# An antibody Fv against a Bhargavaea immunity protein 30 domain-containing protein

Target sequence: MSPARSKLIDYEKLPDIISTAELNKLFKEVLELYQQKVYKSHEFLEILFELASRQALTYEILAPEIKSEIDKELCELWNTETYDEVDANLSIVLMLGLENCFEKIKKSLDEDQMSPEIRLEIEQAIKEAGDNISDPYWGMKE

Starting Fv: VH: EVQLQQSGPELVKPGASVKISCKASGYNFTSFSMNWVKQSHGKSLEWIGNINPGSGDTSYNQKFKGKATLTVDKSSTTAYMELRSLTSEDSAVYYCTRWFAPLRLFDYWGQGTTLTVSS VL: DIVMTQSHKFMSTSVGDRVSITCKASQDISYRLAWYQQKPGQSPKLLIYSRSRRYTGVPDRFTGSGSGTDFTFTISSVQAEDLAVYYCQQSSFGSSTFGGGTKLEIK

Predicted structure:
Amino acid sequence: MSPARSKLIDYEKLPDIISTAELNKLFKEVLELYQQKVYKSHEFLEILFELASRQALTYEILAPEIKSEIDKELCELWNTETYDEVDANLSIVLMLGLENCFEKIKKSLDEDQMSPEIRLEIEQAIKEAGDNISDPYWGMKE
Amino acid sequence: EVQLQQSGPELVKPGASVKISCKASGYNFTSFSMNWVKQSHGKSLEWIGNINPGSGDTSYNQKFKGKATLTVDKSSTTAYMELRSLTSEDSAVYYCTRWFAPLRLFDYWGQGTTLTVSS
Amino acid sequence: DIVMTQSHKFMSTSVGDRVSITCKASQDISYRLAWYQQKPGQSPKLLIYSRSRRYTGVPDRFTGSGSGTDFTFTISSVQAEDLAVYYCQQSSFGSSTFGGGTKLEIK
């Protein structure tokens, strides 16, 4: 790991359970720092994974404005070059219910040069998400 | 609260079939795939397959294709696994478990159903 | 096929000890590793997901670490109720595979 990886440890040390209000602030801060080019794309994805996994356990949807901006950024970052980037991006999409990025990911299956491992991950995600991608926690609210 | 209540123990003869049930409550049944896992004595957990309760779509571990058949009854929120052509190798505890797709983990488990195949 | 190997089938320890259980994947699974606890007569219970995150209600003495192919589950101060079999599980490549389990015995 590069020296920049050491700076990301602070997000890994966050409490496992964080309020949705505090998570909302953290997502906004990370998004702003990424847009200001403080983080490289892989660092941004790693930080988003840490935040998104904590958000998923609240069973609440991220604030719509911030969700929409993260959706745009992940759409722009989506590529099928390496398994690690695909796995990170796809996981965040599923954890946060990012509809637009998920549609782009599904369309990437039309590419002939995708590795079998990456194709399998995307195909499984489509089967698992079903029709409820926009609210991955819908069944937990009743 | 989420609960997965499985049917009771089964003692069956070789060559027979058995159908194990898993009654789900406390959540929207059609929103989470239901998975089945085998645990033989002295052996690890083996994933059998899953079923999407909304669509009825199934996926199976290749080892269990032809052995296991997964179905659901949406009106009773009950998942079923049928095991056919039973042998002593099928004697095990069988679990149903709920898949939490966003984190790709099994978050709730049934209590297990012990199947004994004996002549 | 991804094989998950837990090299120790049995481990013996005492209350208050620190214990670590290892799990090795046959190929890189990134962070997609979970740890389950199965106490005698009970079904498995999720403890750790995404290699290092504690599930809701899991005591902080349980931790996970590792990446790629090599993963470790640690109990920082073992308690009597920790008598169980511990399983790692991967969920990459459209499948789920469990390790063989490590039985923790408490003296």

The target is an immunity protein 30 domain-containing protein from Bhargavaea, or possibly one domain of it. The site spans several helices and their adjoining loops. At the start, CDR-H3 lies against target Leu57, Tyr59, Met95 and Tyr137, arginines from both chains pair with surrounding acidic residues, and CDR-H1 meets the target's C-terminal loop.

All structures and outcomes described here are computed, and none has been measured experimentally. Binder residues are marked VH or VL and numbered sequentially along each chain. Each mutant is made from, and compared with, the incumbent, the best design so far.

## CDR-L3 and CDR-L2

The first mutant changes VL Phe93 to Leu in CDR-L3, where the ring rests against target Tyr83 and Glu117. Predicted binding is weaker, and the starting design remains the incumbent. Leucine keeps the Glu117 contact and a backbone hydrogen bond to target Glu121 but loses Tyr83, suggesting that an aromatic ring spans this surface better.

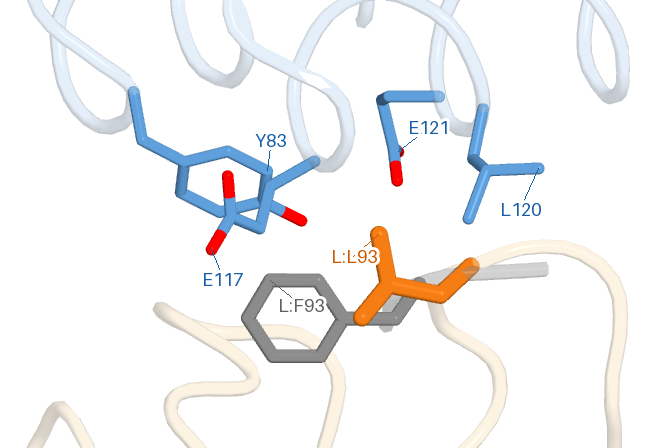
VL Phe93 to Leu, with the old side chain in gray, the new one in orange and target Tyr83, Glu117, Leu120 and Glu121 in blue. These views use one predicted model apiece and draw its polar contacts as dashes; the discussion ignores those that don't recur across predictions.

In CDR-L2, VL Thr56 to Trp replaces a residue that only grazes target Leu57. The mutant has stronger predicted binding and becomes the incumbent. Tryptophan lies against target Ile17 and Leu57 and hydrogen-bonds to the Leu57 backbone. The indole probably covers a hydrophobic patch that threonine is too short to reach.

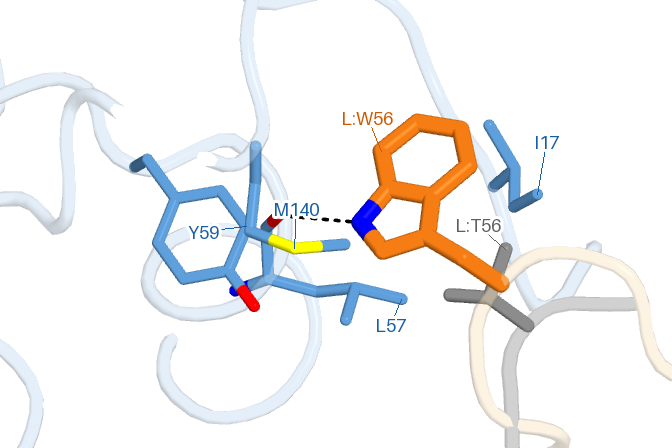
VL Thr56 to Trp, with target Ile17, Leu57, Tyr59 and Met140.

## CDR-H1

VH Asn28 to Thr alters a residue now in marginal contact with target Trp138. Predicted binding is essentially unchanged, and the mutation is not kept. Threonine sits more closely against Trp138, but this contact alone appears to add little.

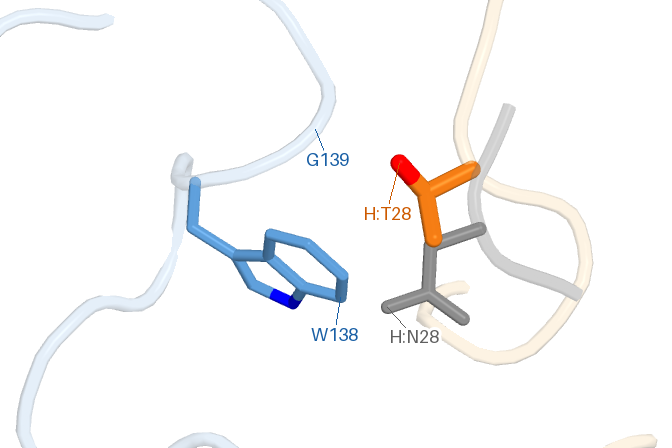
VH Asn28 to Thr, with target Trp138 and Gly139.

VH Gly26 to Asp places a charge where glycine skims target Gly139. This leaves predicted binding about level, so glycine stays. Aspartate likewise only skims Gly139, and probably lies too far out to find a partner.

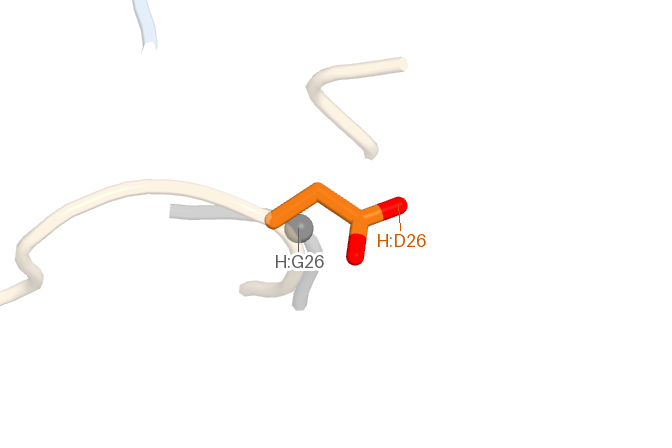
VH Gly26 to Asp, with no target residue near enough to be drawn.

## CDR-H3 and the light-chain loops

The next mutant combines VH Arg98 to Val with VL Gly94 to Glu. The arginine, in CDR-H3, has no persistent target contact, while the glycine, in CDR-L3, lightly touches target Leu120, Glu121 and Gln124. Predicted binding is far weaker, and both mutations are dropped. The complex cannot be modelled reliably, so the new contacts are unknown. Glutamate may crowd the helix and repel target Glu121, or losing the arginine may disturb CDR-H3, but the effects cannot be separated.

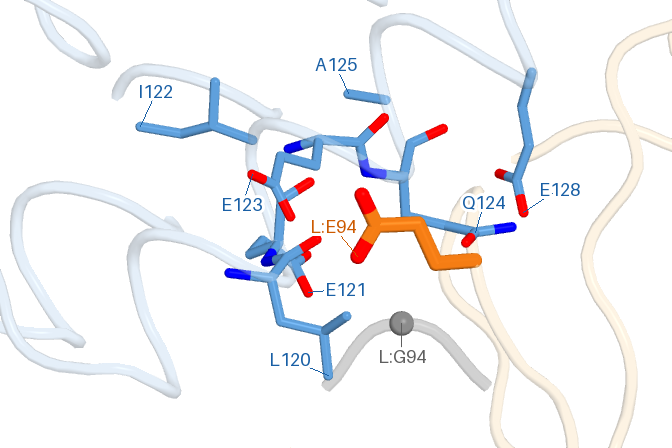
VL Gly94 to Glu, laid onto the earlier design's pose, with target Leu120 through Ala125 and Glu128.

VL Tyr31 to Ile removes a CDR-L1 ring that leans on target Phe49. There is no clear change in predicted binding, and tyrosine is retained. Isoleucine also meets Phe49, which suggests that an aliphatic side chain can serve for this contact.

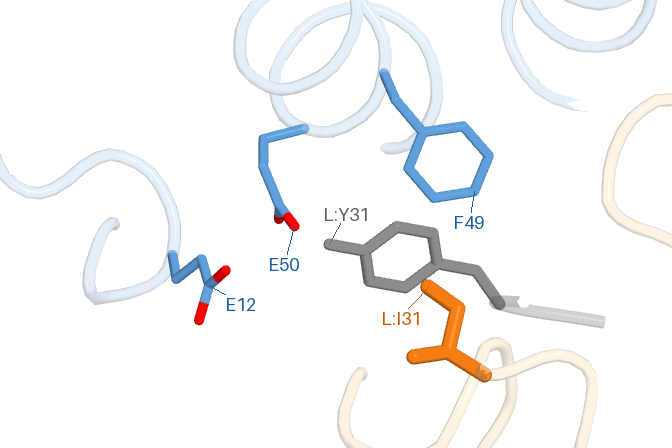
VL Tyr31 to Ile, with target Glu12, Phe49 and Glu50.

VL Trp56 to Ser shortens the residue that covers target Ile17 and Leu57 and bonds to the Leu57 backbone. Weaker predicted binding follows, and tryptophan stays. Serine only brushes Ile17 and makes no such bond. As with the original threonine, a small polar side chain seems to leave the patch uncovered.

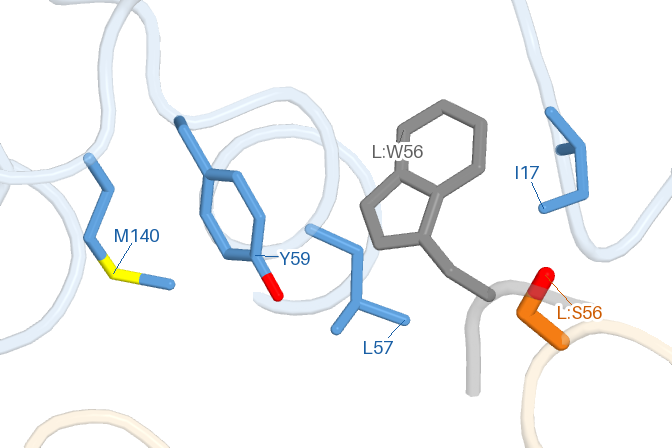
VL Trp56 to Ser, with target Ile17, Leu57, Tyr59 and Met140.

## The target's C-terminal loop

VH Asn28 to Thr is next paired with VH Ser31 to Gly. In the incumbent, the asparagine grazes target Trp138 and the serine rests on target Asn132. Predicted binding is far stronger, and both mutations are carried forward. VH Thr28 now lies against target Trp138 and Gly139 and hydrogen-bonds to the Gly139 backbone, including through its own main chain. VH Gly31 touches these residues only lightly, and VH Phe32 gains contact with Gly139.

Because the threonine alone is neutral, the gain depends on the glycine, either by itself or in combination. Removing the serine side chain may let CDR-H1 settle closer to the target loop.

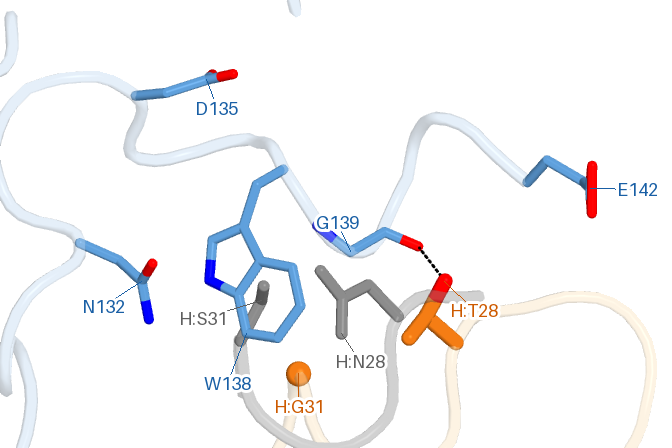
VH Asn28 to Thr and VH Ser31 to Gly, with target Asn132, Trp138 and Gly139.

VH Tyr27 to Phe and VH Phe32 to Trp alter the aromatic residues of the same CDR. The tyrosine skims target Gly139 and Glu142, and the phenylalanine sits on target Gly139 and Met140. The pair gives weaker predicted binding and is discarded. VH Phe27 makes a backbone hydrogen bond to Glu142, while VH Trp32 keeps Met140 but trades Gly139 for target Tyr137, a contact that VH Phe100 loses. The larger ring may displace CDR-H3, although neither mutation is tested alone.

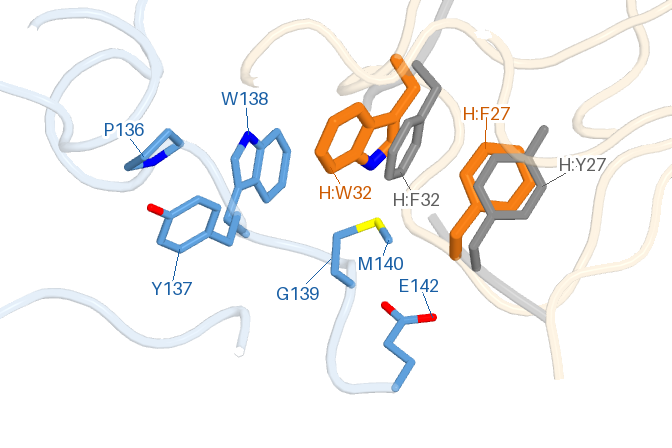
VH Tyr27 to Phe and VH Phe32 to Trp, with target Pro136 through Met140 and Glu142.

## The light chain along the helices

VL Ser91 to Leu enlarges a CDR-L3 residue in slight contact with target Glu121. Predicted binding weakens, and serine is kept. Leucine finds no lasting partner on the target, and the contacts do little to explain the result.

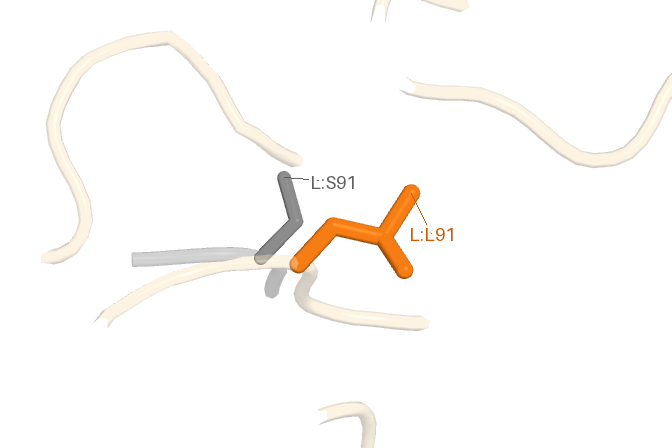
VL Ser91 to Leu, with no target residue near enough to be drawn.

VL Ile29 to Tyr comes together with VL Tyr49 to Ser. The isoleucine, in CDR-L1, brushes target Tyr83, and the framework tyrosine hydrogen-bonds to the backbone of target Ser53. This mutant is predicted to bind more weakly and is set aside. Neither new residue holds a target contact, and VL Ser30 loses its hold on target Asp87. The missing hydrogen bond, a loop shifted by added bulk, or both could be responsible.

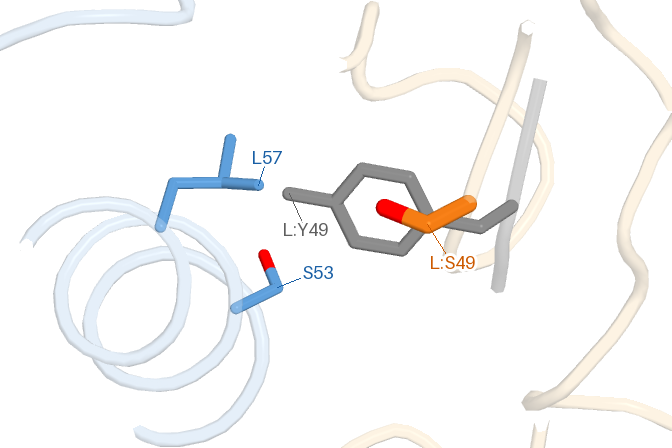
VL Tyr49 to Ser, with target Ser53 and Leu57.

## CDR-H1 and CDR-L2

VH Thr28 to Ile and VH Gly31 to Leu make CDR-H1 more hydrophobic. Both old residues face target Trp138 and Gly139, the threonine bonding to the Gly139 backbone. Predicted binding is much weaker, and the incumbent stands. Both new side chains meet Trp138, but the packing and hydrogen bonds at Gly139 disappear. A close backbone approach appears to matter more here than added nonpolar surface, though each mutation's share is unknown.

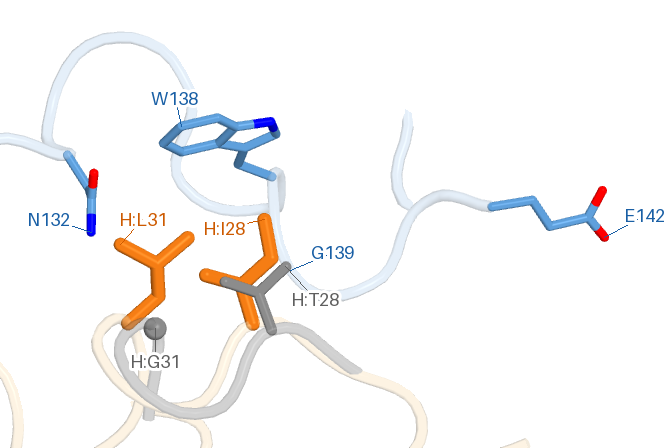
VH Thr28 to Ile and VH Gly31 to Leu, with target Asn132, Trp138, Gly139 and Glu142.

VL Trp56 to Glu substitutes an acid for the indole lying on target Ile17 and Leu57. The result is far weaker predicted binding, so tryptophan again stays. Glutamate scarcely reaches Ile17. Beyond the lost packing, its charge is probably unfavorable beside a hydrophobic patch and near target Asp16.

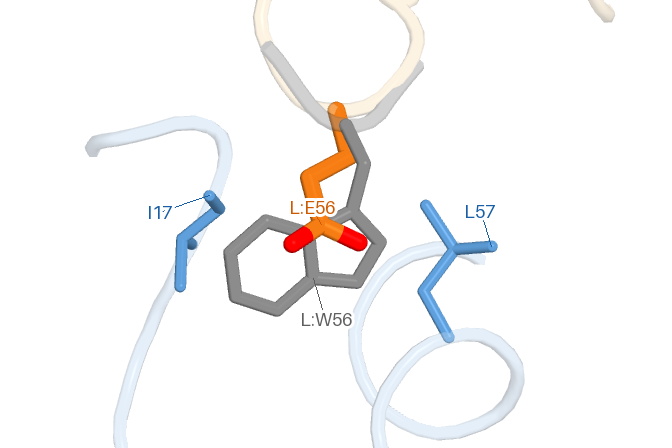
VL Trp56 to Glu, with target Ile17 and Leu57.

## CDR-L1

VL Ile29 to Val trims a residue that only grazes target Tyr83. Predicted binding is stronger, and this mutant becomes the incumbent. Valine touches Tyr83 just as lightly, but VL Tyr31 gains a backbone hydrogen bond to target Asp87 and contact with target Ala88. The effect is probably indirect, with the smaller side chain letting the loop sit better against the helix.

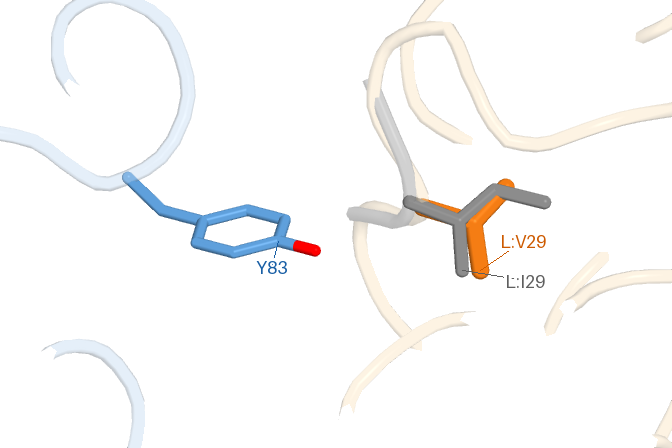
VL Ile29 to Val, with target Tyr83.

VL Ser30 to Gly removes a side chain where the loop meets target Tyr83 and Asp87 and hydrogen-bonds to the latter. Predicted binding holds about steady, and serine is retained. Glycine makes only glancing contacts, while VH Arg104 gains a salt bridge to target Glu121 and VL Arg32 a hydrogen bond to target Ser91. This rearrangement may offset the loss.

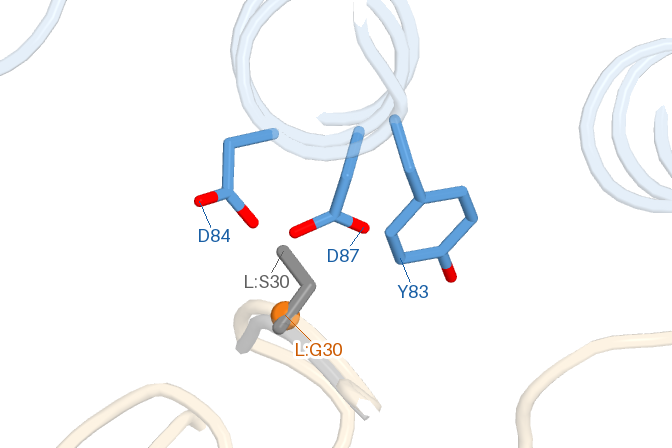
VL Ser30 to Gly, with target Tyr83, Asp84 and Asp87.

## The whole interface

The best design carries VH Asn28 to Thr, VH Ser31 to Gly, VL Ile29 to Val and VL Thr56 to Trp. Its predicted binding is far stronger than that of the starting Fv, and its interface is modelled with confidence.

Final Fv: VH: EVQLQQSGPELVKPGASVKISCKASGYTFTGFSMNWVKQSHGKSLEWIGNINPGSGDTSYNQKFKGKATLTVDKSSTTAYMELRSLTSEDSAVYYCTRWFAPLRLFDYWGQGTTLTVSS VL: DIVMTQSHKFMSTSVGDRVSITCKASQDVSYRLAWYQQKPGQSPKLLIYSRSRRYWGVPDRFTGSGSGTDFTFTISSVQAEDLAVYYCQQSSFGSSTFGGGTKLEIK

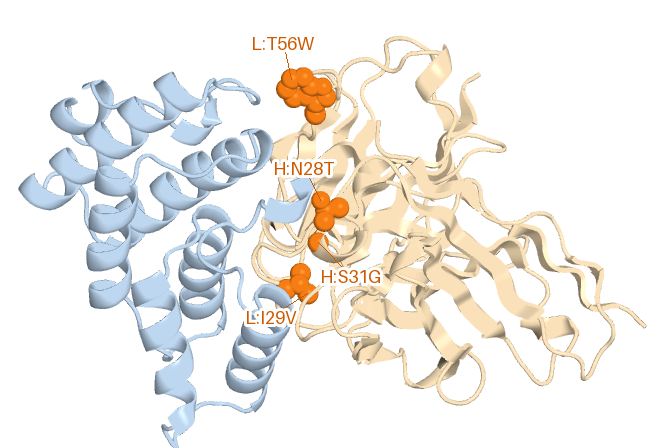
The final complex, with the target in pale blue, the binder in pale orange and the side chains that differ from the start as orange spheres.

The predictions favor a hydrophobic center bordered by positive charge. VH Phe100, Pro102 and Leu103 cover target Leu57, Tyr59, Met95 and Tyr137, while VH Arg104 and VL Arg32, Arg53 and Arg54 pair with the target acids Asp16, Glu50, Asp87 and Glu121. These binder positions are never mutated, so their importance is inferred from contacts alone.

Around that center, the predictions favor tryptophan at VL 56 for the patch at target Ile17 and Leu57, and an aromatic ring at VL 93 for target Tyr83. They also favor compact residues where loops approach the target: VH Thr28 with Gly31 beside the target Gly139 backbone, and valine at VL 29. VH 26, VL 30 and VL 31 tolerate the replacements tried.

They disfavor small polar or acidic residues at VL 56, leucine at VL 91, and bulky aliphatic residues at VH 28 and 31 together. Three other combinations are disfavored only as tested pairs: VH Val98 with VL Glu94, VH Phe27 with VH Trp32, and VL Tyr29 with VL Ser49.